Researcher: A glutamate stands on a helix of the target, a DUF6894 family protein from Bradyrhizobium sp. LHD-71, close to an isoleucine and to an acidic loop.

The target sequence is: MPRYFFNVYNGTERHVDDVGEVLLGCREAWHEATISAGQSLRGLDGKLLLGSDWCMEVLDESGHKLYSLHVSATVHE

The starting nanobody is: QVQLVESGGGVVQPGRSLRLSCAASGSTSNLYRTGWYRQAPGKQRELVASIRISDGYTNYADSVKGRFTISRDNSKNTMYLQMNSLKPEDTAVYYCYAVGIPGVQVPDSSSYAYWGQGTQVTVSS

Predicted complex (target, then binder):
């Protein structure tokens, strides 16, 4: 019964998922990542630093990275 | 932060039903997912069911599919686990948990999740 972990770097802090979520497989883990990422960006309340990255890493129980999801903000002069 | 309080545990005969409740209080507006884990004597803690708060998407352990139903009353910040057709192997301490939106809300304890103190469910003939 696979467990997946969703670590986040929000531009200032690294947030380590030490609980994880039991899901049917890696496709379900990717779906979870995309949904939670959307909510995480909304929840930043506009505080993502311009010129920085937001990143979510999805890991399996062995600590192997399966997916990374990145959001970048760029200022154009 | 968030406090979680479980209720509804007890002793029942096989084939009967129980309904567990988990009330959330405190800074609940940024919770992302909530659900139930259980731990039977001599076993590791296992997921029972979870519900994503934004859209109600549910996930169930295979051992409880078709018998247990998780639901949430958004207006009361309360989650429920309806447990039907209970079996002796469902005997465990049931823990409510909640996870905040990643990178927005985390527990003070450096844990990723908030946990309740647990409620005992015993199914015996």
């Amino acid at each position: 019964m696979p467990r997946y972990f969703f670590n986040v770097y929000n531009g200032t802090e690294r947030h380590v998922d030490d609980v994880g979520e039991v899901l049917l497989g890696c496709r379900e883990a990717w779906h979870e990542a995309t949904i939670s990422a959307g909510q995480s960006l909304r929840g930043l309340d506009g505080k993502l630093l311009l010129g920085s990255d937001w990143c979510m890493e999805v890991l399996d129980e062995s600590g192997h990275k399966l997916y990374s999801l990145h959001v970048s903000a760029t200022v154009h002069e | 932060q968030v406090q979680l309080v479980e209720s509804g545990g007890g002793v029942v005969q096989p084939g009967r039903s129980l309904r567990l409740s988990c009330a959330a209080s405190g800074s609940t507006s940024n919770l992302y997912r909530t659900g139930w884990y259980r731990q039977a004597p001599g076993k590791q803690r296992e997921l029972v069911a979870s519900i994503r708060i934004s859209d109600g998407y549910t996930n169930y352990a295979d051992s409880v599919k078709g018998r247990f139903t998780i639901s949430r009353d958004n207006s009361k910040n309360t989650m429920y686990l309806q447990m039907n057709s209970l079996k002796p192997e469902d005997t465990a301490v049931y823990y409510c948990y909640a996870v905040g939106i990643p990178g927005v809300q985390v527990p003070d304890s450096s844990s990723y999740a908030y946990w309740g103190q647990g409620t005992q469910v015993t199914v015996s003939s």

Modeller: Every structure and binding effect here comes from computation, not measurement. Numbering is sequential along each chain, with no antibody scheme. Each trial puts a substitution into the working design, the best nanobody so far, which initially has no reliable pose.

Researcher: Which way does Y97→T, at the base of CDR3, move predicted binding?

Modeller: Downward. Neither version docks convincingly, so contacts cannot explain the loss. Tyrosine stays.

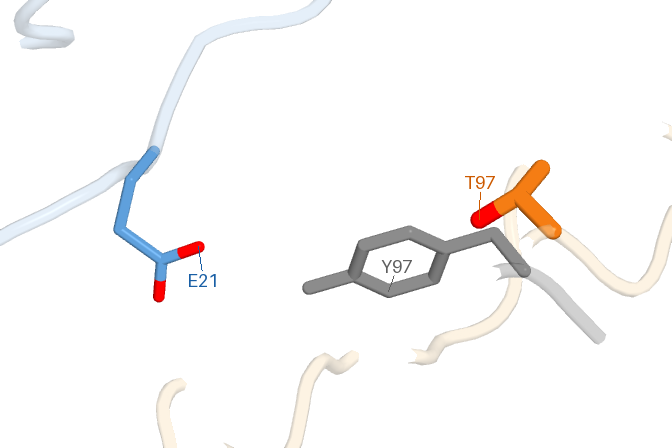
Y97→T near target E21, with the old side chain gray, the new one orange and target residues blue. These views use one predicted model apiece and draw its polar contacts as dashes; the discussion ignores those that don't recur across predictions.

Researcher: Is the Y32→F variant, in CDR1, predicted to bind more tightly or more loosely?

Modeller: More tightly, and it becomes the working design. A credible pose emerges, with F32 lying against the target's helix at E32, I35, S36 and Q39. Only a hydroxyl is removed, so this patch may prefer a ring with no polar tip to bury.

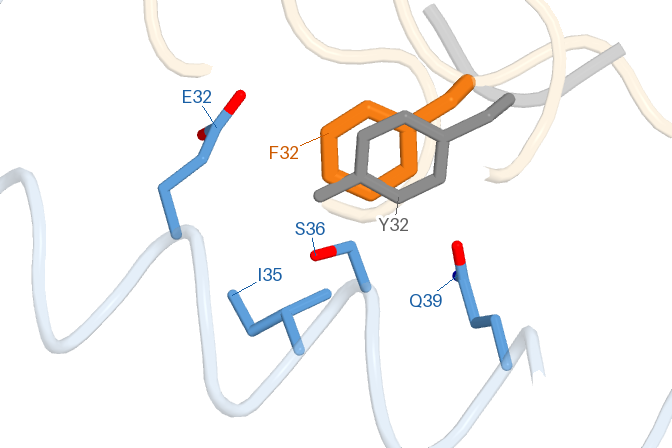
Y32→F with target E32, I35, S36 and Q39.

Researcher: Is Y112→N, in CDR3, expected to bind less well?

Modeller: No, better, and it is carried forward. Tyrosine packs against target V16 and D17, with a backbone hydrogen bond to D18, whereas asparagine only grazes D17, D18 and V19. Binder A113 gains packing on target V19, while binder P102 and V106 lose theirs on target V8 and H15. The loop may settle more comfortably, but the contacts alone don't explain the gain.

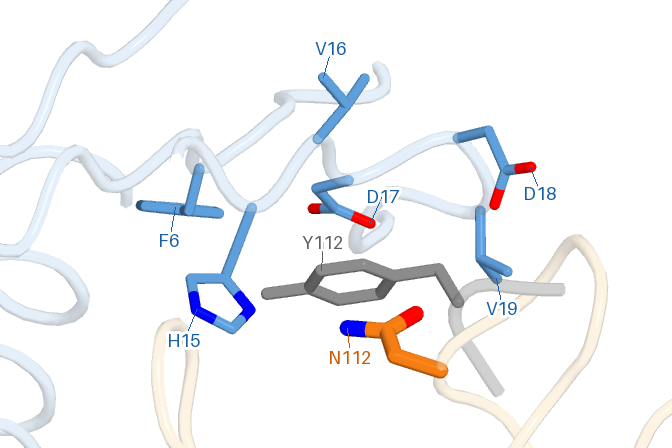
Y112→N with target residues including V16, D17, D18 and V19.

Researcher: Does G103→Q, in CDR3, leave predicted binding intact?

Modeller: No, it impairs it. Glycine lies lightly against target V8, N10, H15 and S40, and glutamine brushes only H15. Binder V104 picks up packing on target V8, N10 and R14, suggesting that the side chain shifts the loop. Glycine stays.

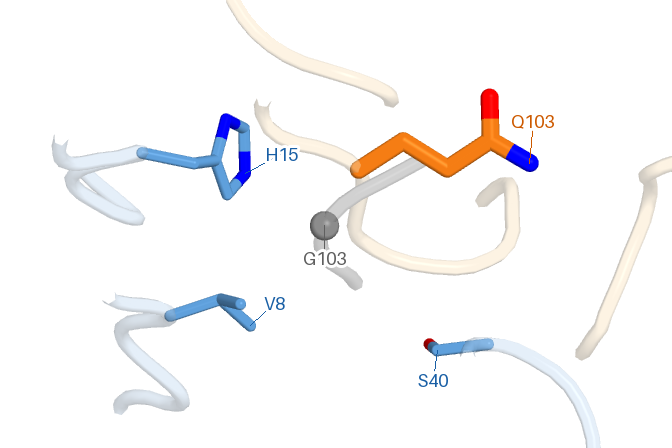
G103→Q with target V8, H15 and S40.

Researcher: Does G103→T undermine the working design's modelled binding?

Modeller: Yes, severely. Glycine's light contacts give way to no dependable pose at all. Threonine branches next to the backbone, which may be especially awkward if this position needs little bulk or glycine's freedom to bend.

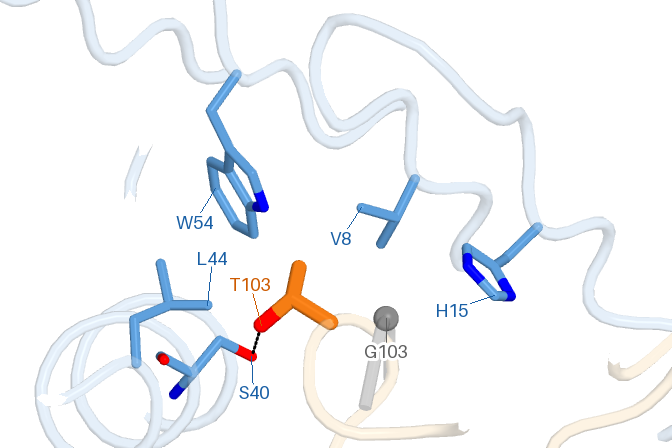
G103→T with target V8, H15, S40, L44 and W54.

Researcher: Is F32→P likely to make the nanobody stickier?

Modeller: No, it is predicted to be far less sticky. The ring's packing on the target helix goes, and so does the reliable pose. Proline probably cannot cover that surface, and it also constrains the CDR1 backbone.

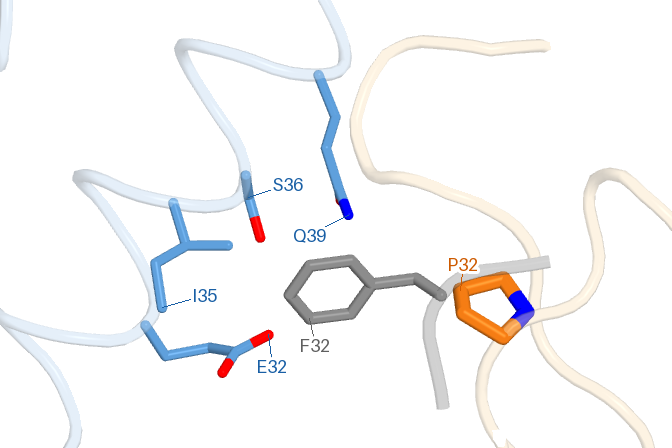
F32→P with target E32, I35, S36 and Q39.

Researcher: In what direction, if any, does D55→L in CDR2 move predicted binding?

Modeller: Sharply downward. Aspartate only skims target I35, and although leucine might seem a natural partner for isoleucine, the variant has no settled pose. So light a contact doesn't explain this; perhaps aspartate supports the CDR2 turn.

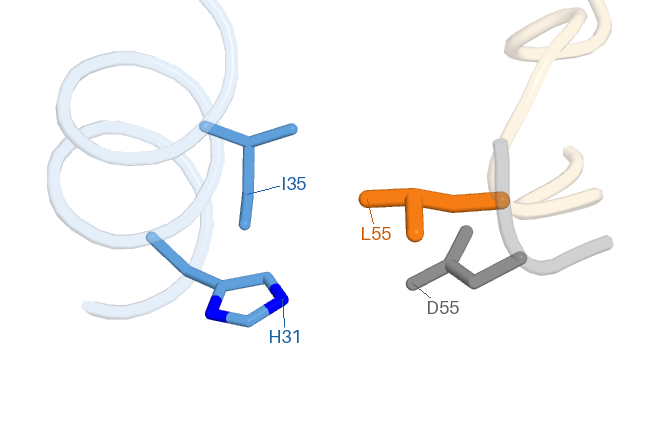
D55→L with target H31 and I35.

Researcher: Does N59→R, also in CDR2, give tighter or looser modelled binding?

Modeller: Looser, so asparagine stays. It lightly touches target M1, V22, L23 and L24. Arginine packs on M1 and L24 and forms a salt bridge with E28, which binder Y57 also packs against and hydrogen-bonds to. These look like gains, and they leave the decline unexplained.

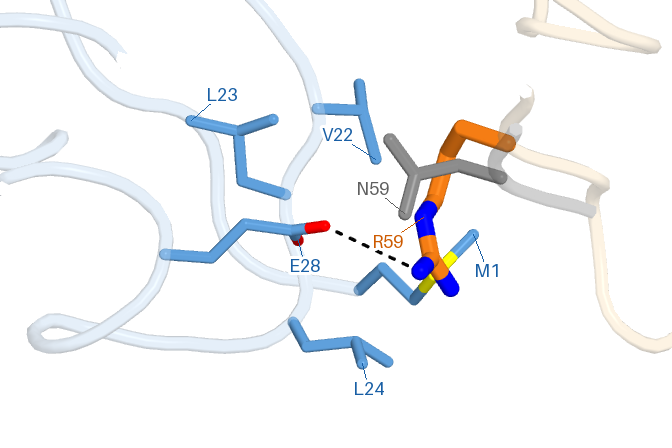
N59→R with target M1, V22, L23, L24 and E28.

Researcher: Is the S110→D variant, in CDR3, predicted to bind less well?

Modeller: No, about as well, and serine is retained. Both residues just graze target D18. Like charges could repel, but this position seems too peripheral for that to matter.

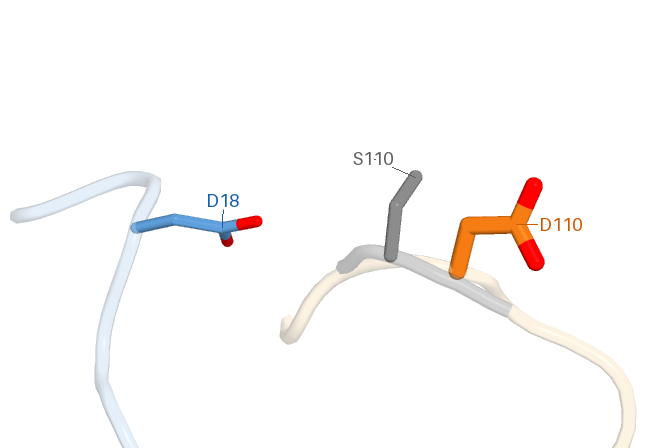
S110→D with target D18.

Researcher: Does predicted binding survive G103→P intact?

Modeller: No, it is badly impaired. Glycine's place beside the target's strands and helix is lost, with no trustworthy pose replacing it. Proline adds bulk and restricts the backbone, and either could disrupt the loop.

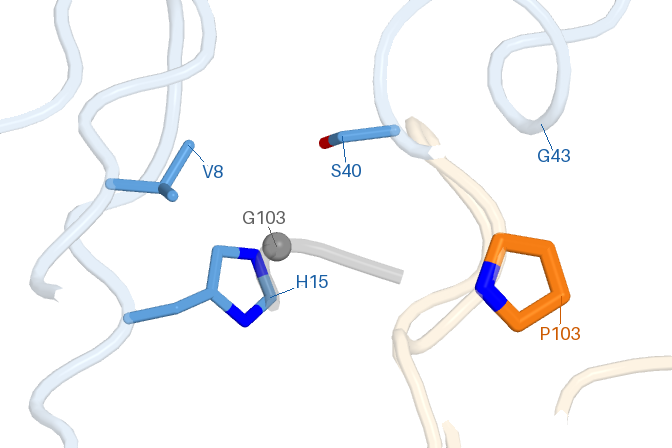
G103→P laid onto the earlier design's pose, with target V8, H15, S40 and G43.

Researcher: Does V99→R, in CDR3, undermine modelled binding?

Modeller: No, it builds on it and joins the working design. Valine hardly reaches target E21. Arginine forms salt bridges with D17 and E21, packs on G20 and hydrogen-bonds to its backbone. Binder Y97 gains packing on E21, while binder R33 gives up its salt bridge there. A long, positive side chain seems well suited to this acidic loop.

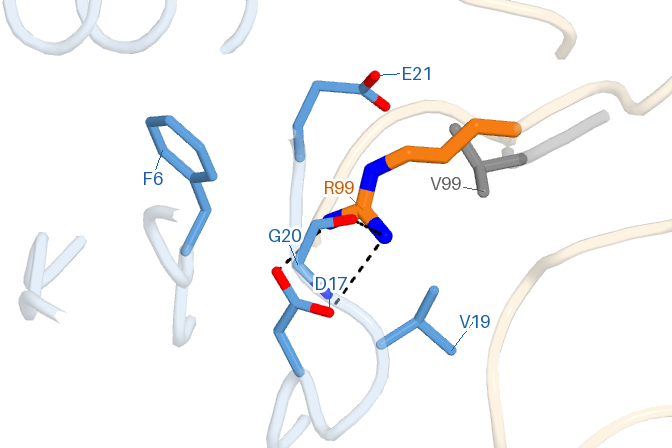
V99→R with target F6, D17, V19, G20 and E21.

Researcher: Is R33→F, in CDR1, likely to make it stickier?

Modeller: No, far less sticky by prediction. Arginine packs on target E21 and forms a salt bridge with target E32. Phenylalanine rests against both but cannot pair with their charge, a likely reason for the drop. Binder R52 and Y97 also lose their packing on target I35 and E21.

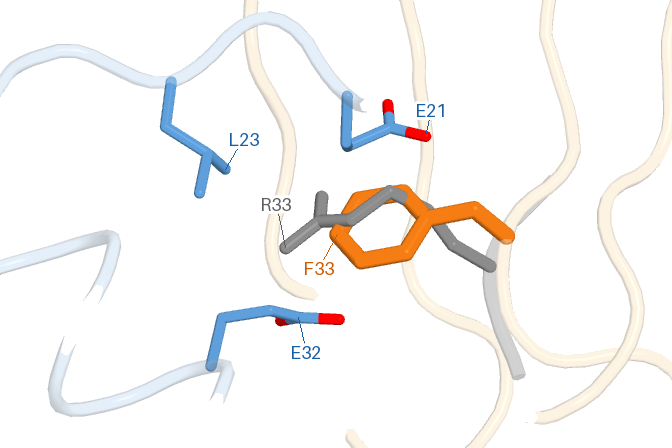
R33→F with target E21, L23 and E32.

Researcher: Which way does S110→G move predicted binding?

Modeller: It stays about level, and serine remains. In the working design serine now brushes target V16; glycine makes no lasting contact. Binder S111 and N112 gain hydrogen bonds to target D18 and D17, and binder V104 packs on target S40, while binder P102 leaves target F6. The loop apparently rearranges at little net cost.

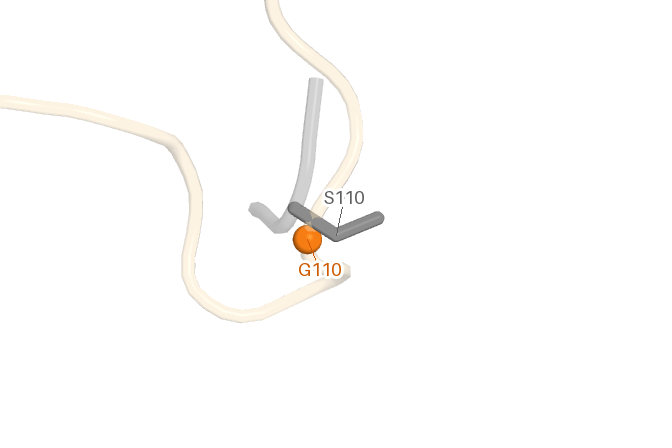
S110→G, with no target residue close enough to be drawn.

Researcher: Is R99→K predicted to bind more tightly or more loosely?

Modeller: Neither, it is about equal, so arginine stays. Lysine keeps the salt bridge to target D17 and the hydrogen bond to the G20 backbone, but loses the E21 bridge and the packing on G20. This suggests that a positive charge reaching D17 and G20 is what matters most.

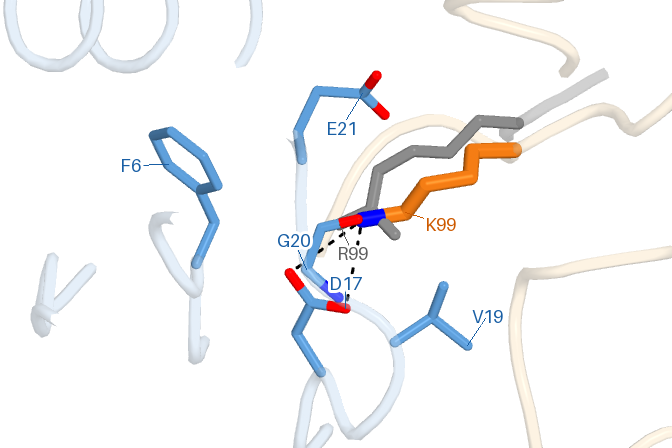
R99→K with target F6, D17, V19, G20 and E21.

Researcher: Is Q105→P, in CDR3, expected to bind less well?

Modeller: No, roughly as well, though the substitution is not kept. Proline packs on target H15 as glutamine does, so that contact seems not to need the amide.

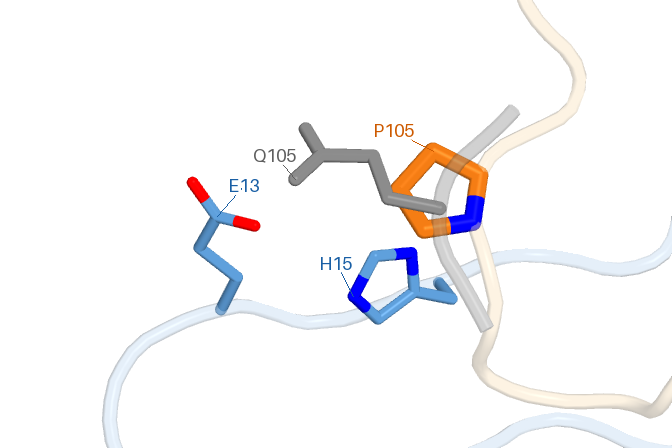
Q105→P with target E13 and H15.

Researcher: Does F32→D leave modelled binding intact?

Modeller: No, it impairs it greatly. The ring's packing on the helix is replaced by a negative charge near target E32, which probably repels it. Binder R33 regains its salt bridge to target E21, but binder Y97 loses its packing there and binder R99 lets go of target G20.

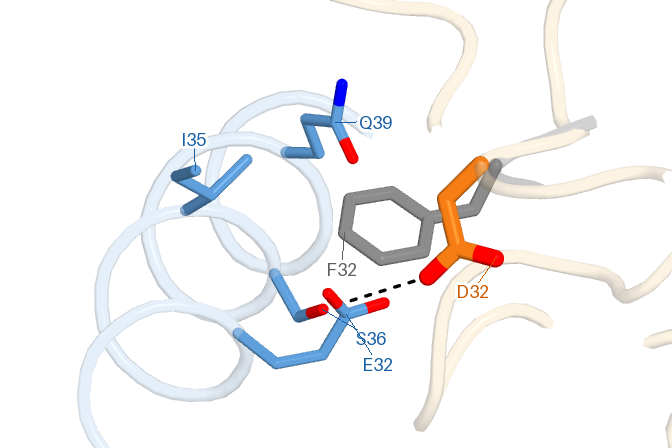
F32→D with target E32, I35, S36 and Q39.

Researcher: Does G103→Y undermine predicted binding?

Modeller: Yes, it does. Tyrosine grazes target V8 and W54, giving up glycine's light contacts with N10, H15 and S40, and binder P102 comes off target F6. Tyrosine and glutamine cost less than the smaller threonine and proline, so backbone freedom may explain glycine's advantage better than size alone.

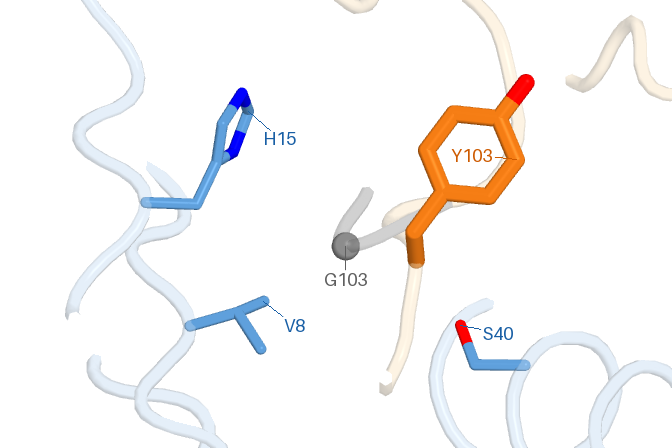
G103→Y with target V8, H15 and S40.

Researcher: Is R33→W likely to make the nanobody stickier?

Modeller: No, the prediction is much less sticky. Tryptophan packs on target E21, L23 and E32, with a hydrogen bond to E32 replacing arginine's salt bridge. Binder G103 gains a backbone hydrogen bond to target H15 and binder V104 packs on target S40, but binder R52 and Y97 lose packing as they do with phenylalanine. Neutral contacts seem a poor replacement for charge between these glutamates.

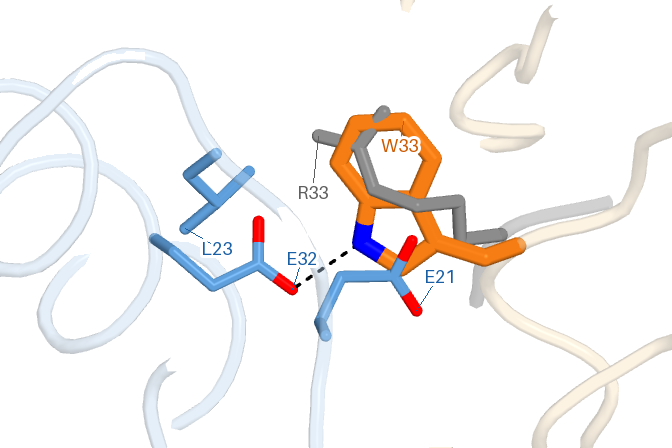
R33→W with target E21, L23 and E32.

Researcher: Which design is best overall?

Modeller: The one carrying Y32→F, Y112→N and V99→R. It is predicted to bind far better than the start, with moderate confidence in the modelled interface.

Its sequence is: QVQLVESGGGVVQPGRSLRLSCAASGSTSNLFRTGWYRQAPGKQRELVASIRISDGYTNYADSVKGRFTISRDNSKNTMYLQMNSLKPEDTAVYYCYARGIPGVQVPDSSSNAYWGQGTQVTVSS

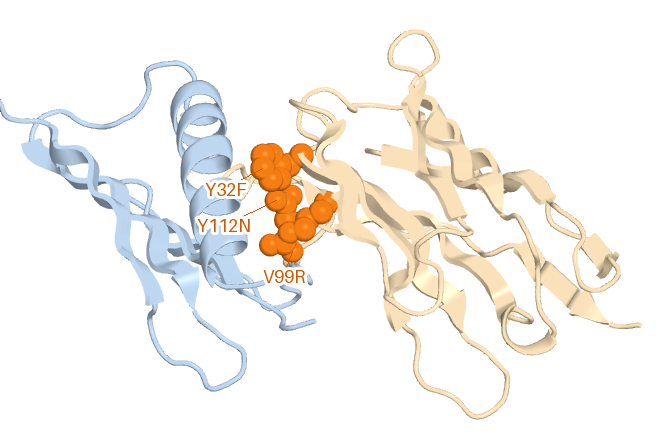
The whole final complex, with the target pale blue, the binder pale orange and side chains that differ from the start as orange spheres.

Researcher: What does this target want from a binder?

Modeller: The predictions favor a nonpolar ring at binder position 32, against the helix around target I35, and positive charge facing the acidic residues: binder R33 toward target E32, and arginine or lysine at 99 toward target D17 and the G20 backbone. In CDR3 they also favor tyrosine at 97 beside target E21, glycine at 103, and asparagine over tyrosine at 112.

Around these, binder R52 pairs with target E32, binder L47 and N59 meet target V22, and binder I101 and P102 pack near target S40 and F6, though L47, R52, I101 and P102 are untested by substitution. Binder positions 105 and 110 tolerate the changes tried.

The predictions argue against aspartate or proline at 32, aromatics at 33, leucine at 55 and replacing glycine at 103. Positive charge is not favored everywhere, either: arginine at 59 gains a salt bridge and still lowers predicted binding.